# A nanobody against an Acidimicrobiaceae histidine kinase/HSP90-like ATPase domain-containing protein

Target sequence: MMSPPPTAAVPDEAVVVSVPADPAYFRVLRLTAAVVAGELLDVEAVEDAQIGVEEAASILLDAGPTGRVEAAFWCSNERLCVRLYSETGPVADAADDFRRTILSAVVDSVAIDHDAGATTVEFDKSA

Starting nanobody (VHH), numbered sequentially along the chain: EVQLVESGGGLVQPGGSLRLSCAASGRTLSDFIVAWFRQAPGQEREFVAGIIGLNGKTLYADSVRGRFTNSRDNSKNTLYLQMNSLRAEDTAVYYCAARELFGIRYSSGPEAFDYWGQGTLVTVSS

A model of the two together, with the target as the first chain:
């Protein structure tokens, strides 16, 4: 059973998807990001957001998910907002973590939180 | 498949500069995240610098930020690492490595990279 994320910040208009915790399905997440961001972000920013989704999903997978990856995508304040969530073990805080380095290079802000056996990765991207 | 060949290593004095090259063949670097790793004797390989092939954004380890600069020449399918203000602790074998943009391995380290060059030795010594 997946515990809901602790924040109520996901708006009603968000596009929500649930995929198995398997890289074979990350393309669904990347395509959803592109669709939601379509008119808001230019081509380069959409590509950056898709790379961000891939790295964020990889962080969840490395943390040892026990359930599905739940994802929410919406636009707010002229930004694409993305939240990924899964029940996992603890997230490693390695100084040389390429995924975090890449994520920070392609998106505007990143928050990673692990609480009560679940991990949330959030980011946003402007044009 | 992509093949990576490093060159440009050598002996240099502290405070000096070197420029490393990573020539790629088989596939375009734009398909990859391409990175420099280094390994000193008895140490694990550590990330130094990288470039996202799709958009050209550069990445740097904190220990080299401001001293090292990644760049590329797409017409030559080649990545460059300009290393300035070199220090004794920069002494290592430097490797060029590439991983796919998508379909990322679950590792945070060198294990995420599928393609590696042979390495080029950089020695910083008086």
């Amino acid at each position: 059973m997946m515990s809901p994320p602790p924040t109520a910040a996901v708006p009603d208009e968000a596009v929500v998807v649930s995929v198995p915790a398997d890289p074979a399905y990350f393309r669904v997440l990347r395509l959803t990001a592109a669709v939601v961001a379509g008119e808001l972000l230019d081509v380069e920013a959409v590509e950056d957001a898709q790379i961000g989704v891939e790295e964020a999903a990889s962080i969840l997978l490395d943390a040892g998910p026990t359930g599905r990856v739940e994802a929410a995508f919406w636009c707010s304040n002229e930004r694409l907002c993305v939240r990924l969530y899964s029940e996992t073990g603890p997230v490693a805080d390695a100084a040389d973590d390429f995924r975090r380095t890449i994520l920070s290079a392609v998106v505007d802000s990143v928050a990673i939180d692990h609480d009560a056996g679940a991990t949330t990765v959030e980011f946003d991207k402007s044009a | 498949e992509v093949q990576l060949v490093e060159s440009g290593g050598g002996l240099v004095q502290p405070g000096g500069s070197l420029r490393l090259s990573c020539a790629a063949s088989g596939r375009t670097l734009s398909d990859f995240i391409v990175a420099w790793f280094r390994q000193a004797p008895g140490q694990e390989r550590e990330f130094v610098a990288g470039i996202i092939g799709l958009n050209g954004k550069t990445l740097y380890a904190d220990s080299v930020r401001g001293r090292f600069t990644n760049s590329r020449d797409n017409s030559k399918n080649t990545l460059y690492l300009q290393m300035n203000s070199l220090r004794a602790e920069d002494t290592a074998v430097y490797y060029c490595a590439a991983r796919e943009l998508f379909g990322i391995r679950y590792s945070s380290g060198p294990e995420a990279f599928d393609y590696w060059g042979q390495g080029t030795l950089v020695t910083v010594s008086s």

All structures here are computational models, and every effect on binding is predicted from them rather than measured.

## The CDR loops and the target's helices

The first variant, F32->Y/L101->I/I104->P/Y106->R, is predicted to bind better than the starting nanobody. In CDR3, I101 packs against target I51, which the leucine only grazed. The neighboring changes give up contacts: proline, which has no amide hydrogen, loses the backbone hydrogen bond and packing that I104 had with target E54, and R106 only brushes target L61 and D62 where the tyrosine packed on P23 and L61. Position 32 in CDR1 has no steady contact either way. The contacts do not readily explain the gain, and all four mutations are carried forward as the parent sequence, the best design so far.

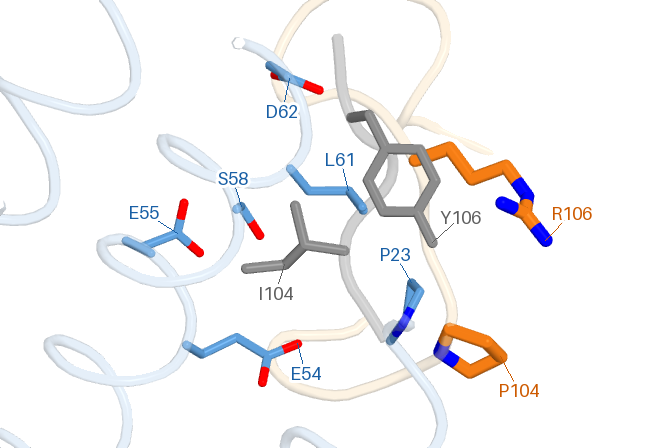
Binder mutations Y106->R and I104->P near target P23, E54, E55, L61 and D62, with old side chains in gray, new ones in orange and target residues in blue. Here and below, any dashes link polar atoms that lie close in one sampled model; the description keeps to bonds found in a majority of the models.

For L54->R/R99->M, the predicted effect is positive. In CDR2, R54 keeps the leucine's packing against target E47 and adds a salt bridge to it. In CDR3, M99 trades the arginine's salt bridge with target E55 for packing on target F98, while binder I33 regains a contact with target I102 that the first variant had lost. Each new side chain plausibly suits its partner, one acidic and one aromatic, though their contributions cannot be separated. Both join the parent sequence.

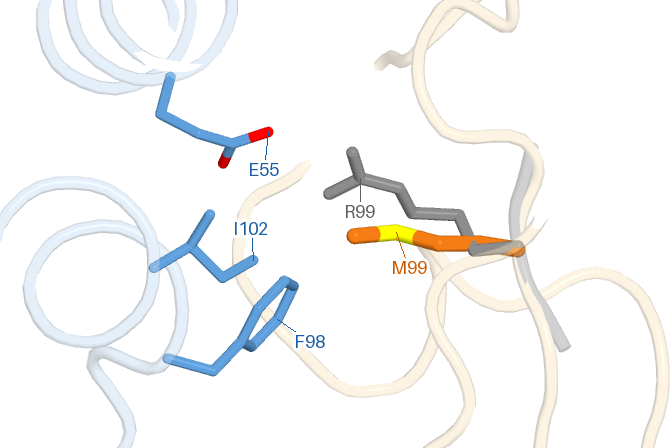
Binder mutation R99->M with target E55, F98 and I102.

## The surface around target I51 and the CDR2 contacts

F102->E is predicted to bind far worse than the parent. The CDR3 phenylalanine packs against target R30, Q50, I51 and E54, whereas glutamate barely reaches R30 and Q50. The site contains charged residues, but it probably offers their aliphatic portions as a surface for the ring. A carboxylate covers that surface poorly and may be repelled by target E54. The mutation is discarded.

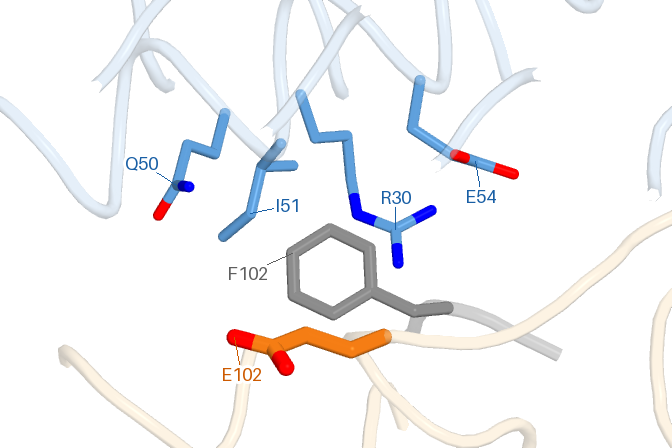
Binder mutation F102->E with target R30, Q50, I51 and E54.

R54->N/K57->T/L59->D/F102->I gives a large predicted loss and is also dropped. The variant cannot be placed on the target with confidence, so only the parent's contacts can be read. Binder R54 and K57 form salt bridges with target E47 and D48, and binder L59 rests on target T101 and I102. Removing both positive charges, putting an acid on a largely nonpolar patch and replacing the ring at 102 could each contribute.

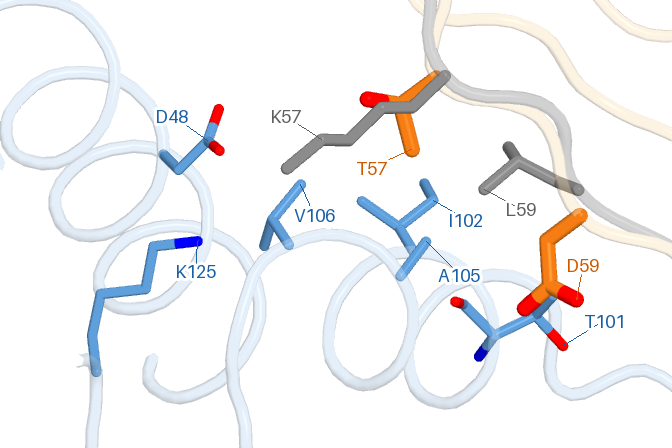
Binder mutations L59->D and K57->T, laid onto the parent's pose, near target D48, T101, I102 and K125.

F102->R alone is predicted to destabilize the complex severely. Again no reliable pose emerges, and the parent is retained. Since either charge fails here, the likely requirement is a nonpolar face against target I51 and its neighbors.

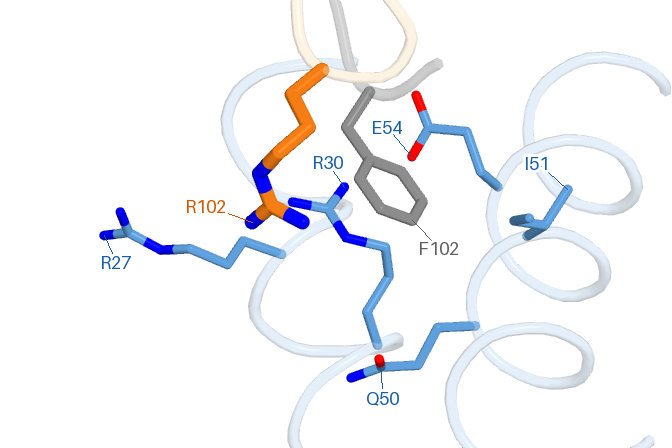
Binder mutation F102->R, laid onto the parent's pose, with target R27, R30, Q50, I51 and E54.

The pair R54->K/A112->G is predicted to be deleterious. Lysine preserves the charge and still lies against target E47, but the salt bridge is absent, perhaps because it lacks arginine's reach. In CDR3, A112 lightly touches target F98 and R99, and glycine keeps only the latter contact. Either change could be responsible, and neither is kept.

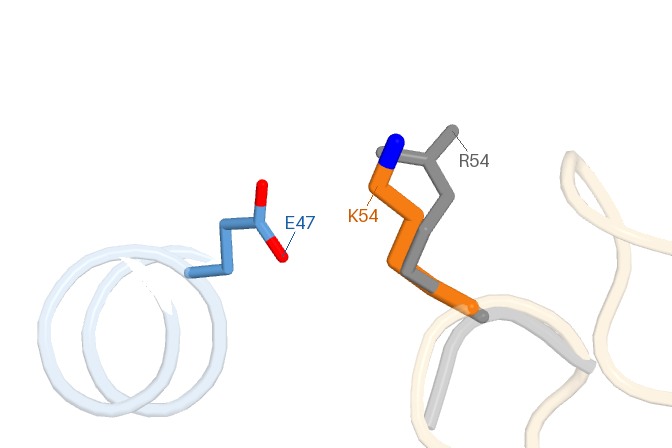
Binder mutation R54->K beside target E47.

## Target F98 and the D62 flank

F113->L is predicted to be neutral. Leucine packs on target F98 as the CDR3 phenylalanine did, and binder A35 and F37 now meet that ring as well. A hydrophobic side chain therefore seems sufficient at 113 even without aromaticity. The parent keeps F113.

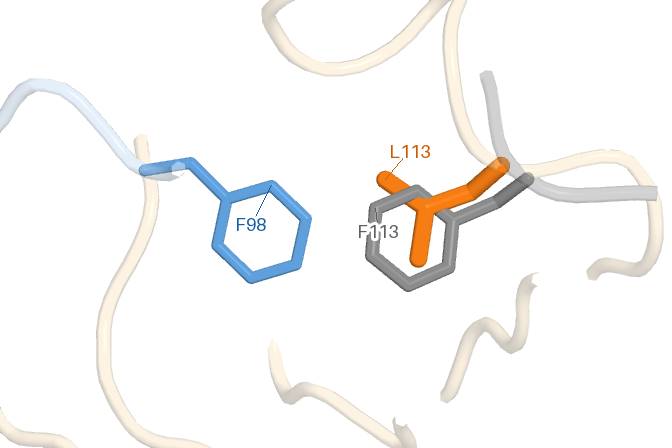
Binder mutation F113->L beside target F98.

With K57->W/T58->W/I101->N/S108->N, the predicted effect is strongly negative. W57 replaces the salt bridge to target D48 with a hydrogen bond and packing, W58 finds no steady partner, and N101 sets a polar amide against target I51. In CDR3, N108 abandons the serine's hydrogen bonds to target D62 for bonds to D97 and the backbone of F98 and R99. The salt bridge between binder R105 and target E54 also disappears. The new contacts apparently fail to compensate for those displaced, and the variant is set aside.

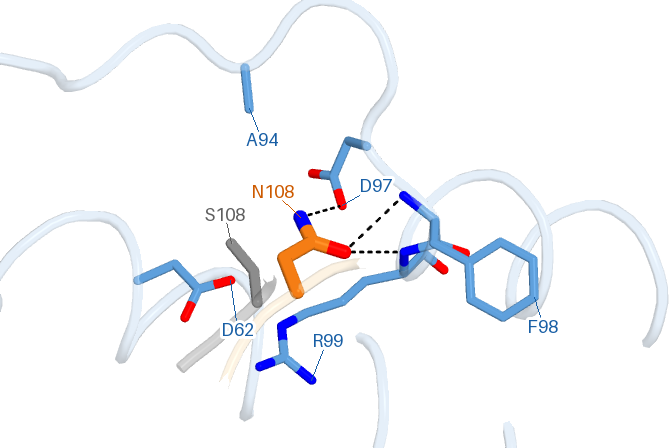
Binder mutation S108->N among target D62, D97, F98 and R99.

T58->R/R105->Y/S107->D/F113->Y is predicted to bind much worse, leaving the parent unchanged. Y105 packs on target P23, F26, S58 and L61 and hydrogen-bonds to D62, but gives up the arginine's salt bridges with target E54 and E55. D107 loses the serine's backbone bond to target R99 and brings a negative charge near target D62. R58 has no steady contact, and Y113 stays on target F98. A poorer charge match to this acidic surface is a plausible cause, although no mutation is isolated.

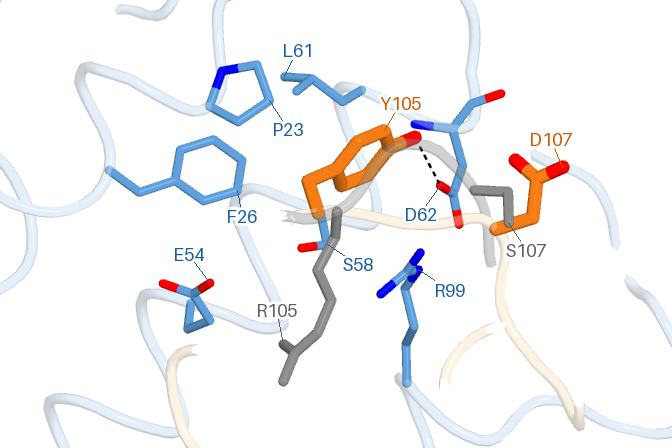
Binder mutations R105->Y and S107->D near target P23, F26, E54, L61, D62 and R99.

## Hydrophobic patches and their polar rims

L59->M/F102->M is predicted to be highly deleterious and is not adopted. M59 retains the leucine's packing on target T101 and I102. M102 still meets target Q50 and I51 and reaches E47, but leaves R30 and E54. That shift makes position 102 the likelier cause and suggests that a flexible hydrophobic chain cannot stand in for the flat ring.

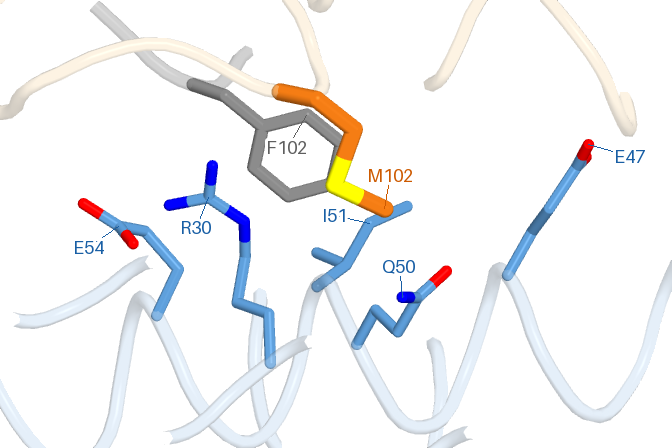
Binder mutation F102->M with target R30, E47, Q50, I51 and E54.

K57->N produces a predicted loss. Asparagine hydrogen-bonds to the backbone of target A105 but forfeits the salt bridge with target D48. That ion pair seems to outweigh any repulsion between the lysine and nearby target K125, and K57 stays.

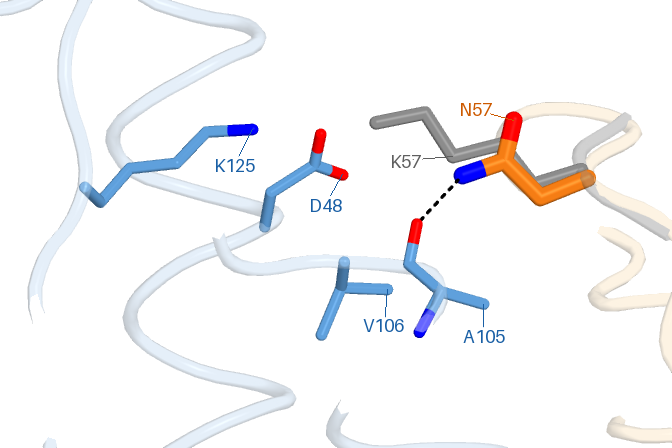
Binder mutation K57->N with target D48, A105 and K125.

I33->F/S108->Q is predicted to destabilize the complex greatly. In CDR1, F33 adds target F98 to its contact with I102, while Q108 loses the serine's hydrogen bonds to target D62 and only skims that region. Binder L59 also leaves target I102, and binder R105 loses its salt bridge to target E54. The larger side chains may crowd the surrounding loops, and neither is retained.

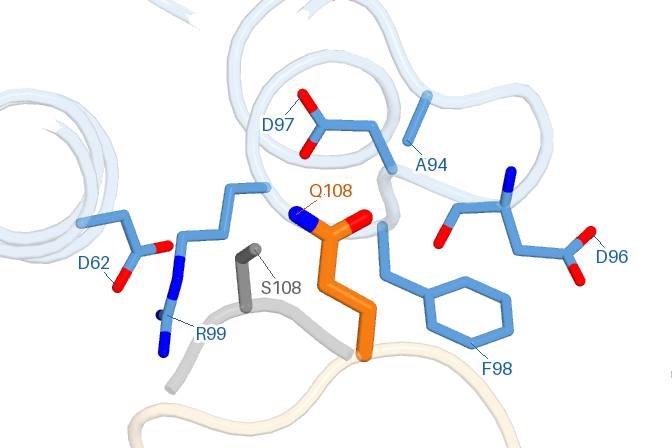
Binder mutation S108->Q near target D62, A94, D96 and D97.

The variant D31->S/R54->I/R105->Q/G109->D is predicted to bind worse. I54 packs on target E47 without a salt bridge, and Q105 has no steady contact where arginine paired with target E54 and E55. Position 31 remains without a steady partner, and D109 loses the glycine's faint contact with target F98. The missing ion pairs offer the simplest interpretation, and the parent stands.

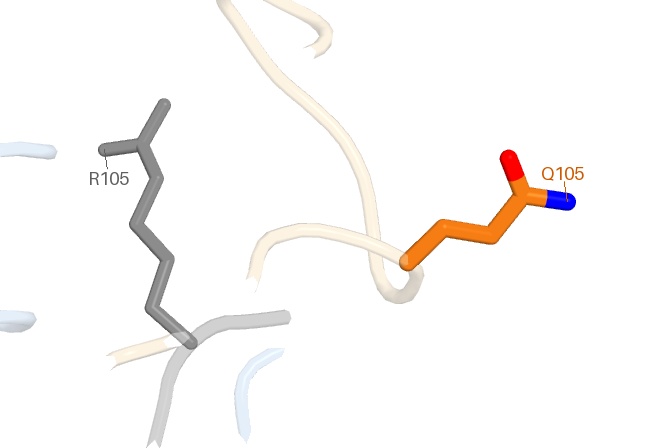
Binder mutation R105->Q, with the parent laid onto the new pose and no target residue close enough to be drawn.

## CDR3 beside target F98

For A112->G on its own, the predicted effect is negative, so alanine is kept. Its light contacts with target F98 and R99 vanish, and glycine may also loosen the loop. This mutation could thus account for the earlier result with R54->K/A112->G, leaving the cost of lysine at 54 unresolved.

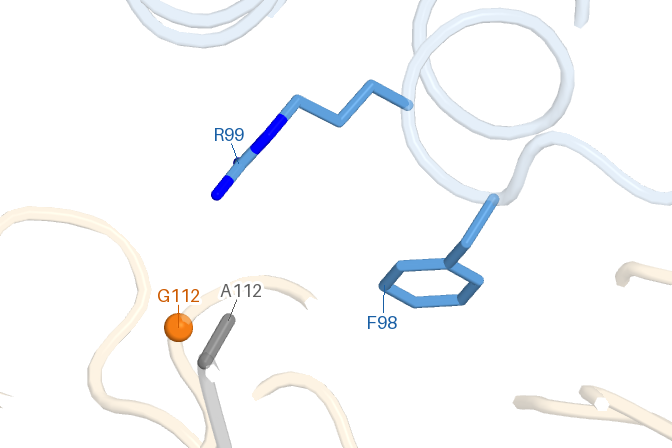
Binder mutation A112->G near target F98 and R99.

F113->W is predicted to be beneficial and enters the parent sequence. Tryptophan packs on target F98 as phenylalanine did, while binder S108 loses a hydrogen bond to target D62. The contacts alone do not explain the gain, but the broader indole may cover F98 more fully than phenylalanine or leucine.

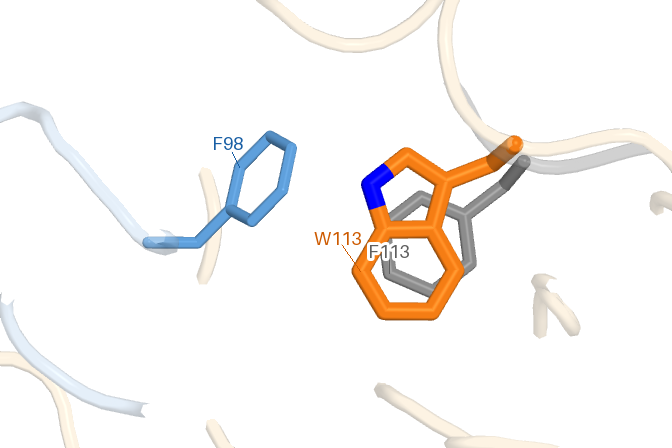
Binder mutation F113->W beside target F98.

## What the target asks of a binder

The best design carries F32->Y/L54->R/R99->M/L101->I/I104->P/Y106->R/F113->W. It has a confidently modeled interface and is predicted to bind far better than the starting nanobody.

Final sequence: EVQLVESGGGLVQPGGSLRLSCAASGRTLSDYIVAWFRQAPGQEREFVAGIIGRNGKTLYADSVRGRFTNSRDNSKNTLYLQMNSLRAEDTAVYYCAAMEIFGPRRSSGPEAWDYWGQGTLVTVSS

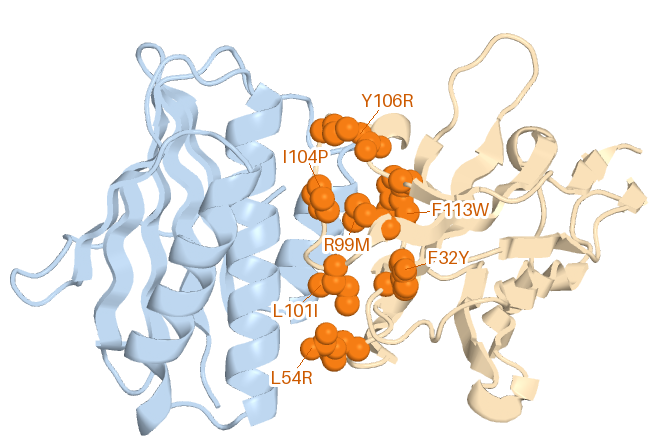
The final complex, with the target in pale blue, the binder in pale orange and side chains that differ from the start as orange spheres.

The predictions favor hydrophobic coverage of two helical patches. Around target I51, binder F102 is the clearest requirement, with I101 beside it. Target F98 is covered by binder F47, M99 and W113, with tryptophan the best residue tried at 113, and nearby target I102 is met by binder I33 and L59.

Around these patches, the predictions favor positive charges facing the target's acids: binder R54 at E47, K57 at D48, and R105 at E54 and E55. Only K57 is tested in isolation. Small residues appear to suit the CDR3 flank, with serine at 107 and 108 and alanine at 112.

The changes predicted to be costly are a charge at binder 102, loss of the lysine at 57 and glycine at 112. Combined variants also caution against nonaromatic residues at 102, acids at 59 or 107, and added bulk at 33 or 108.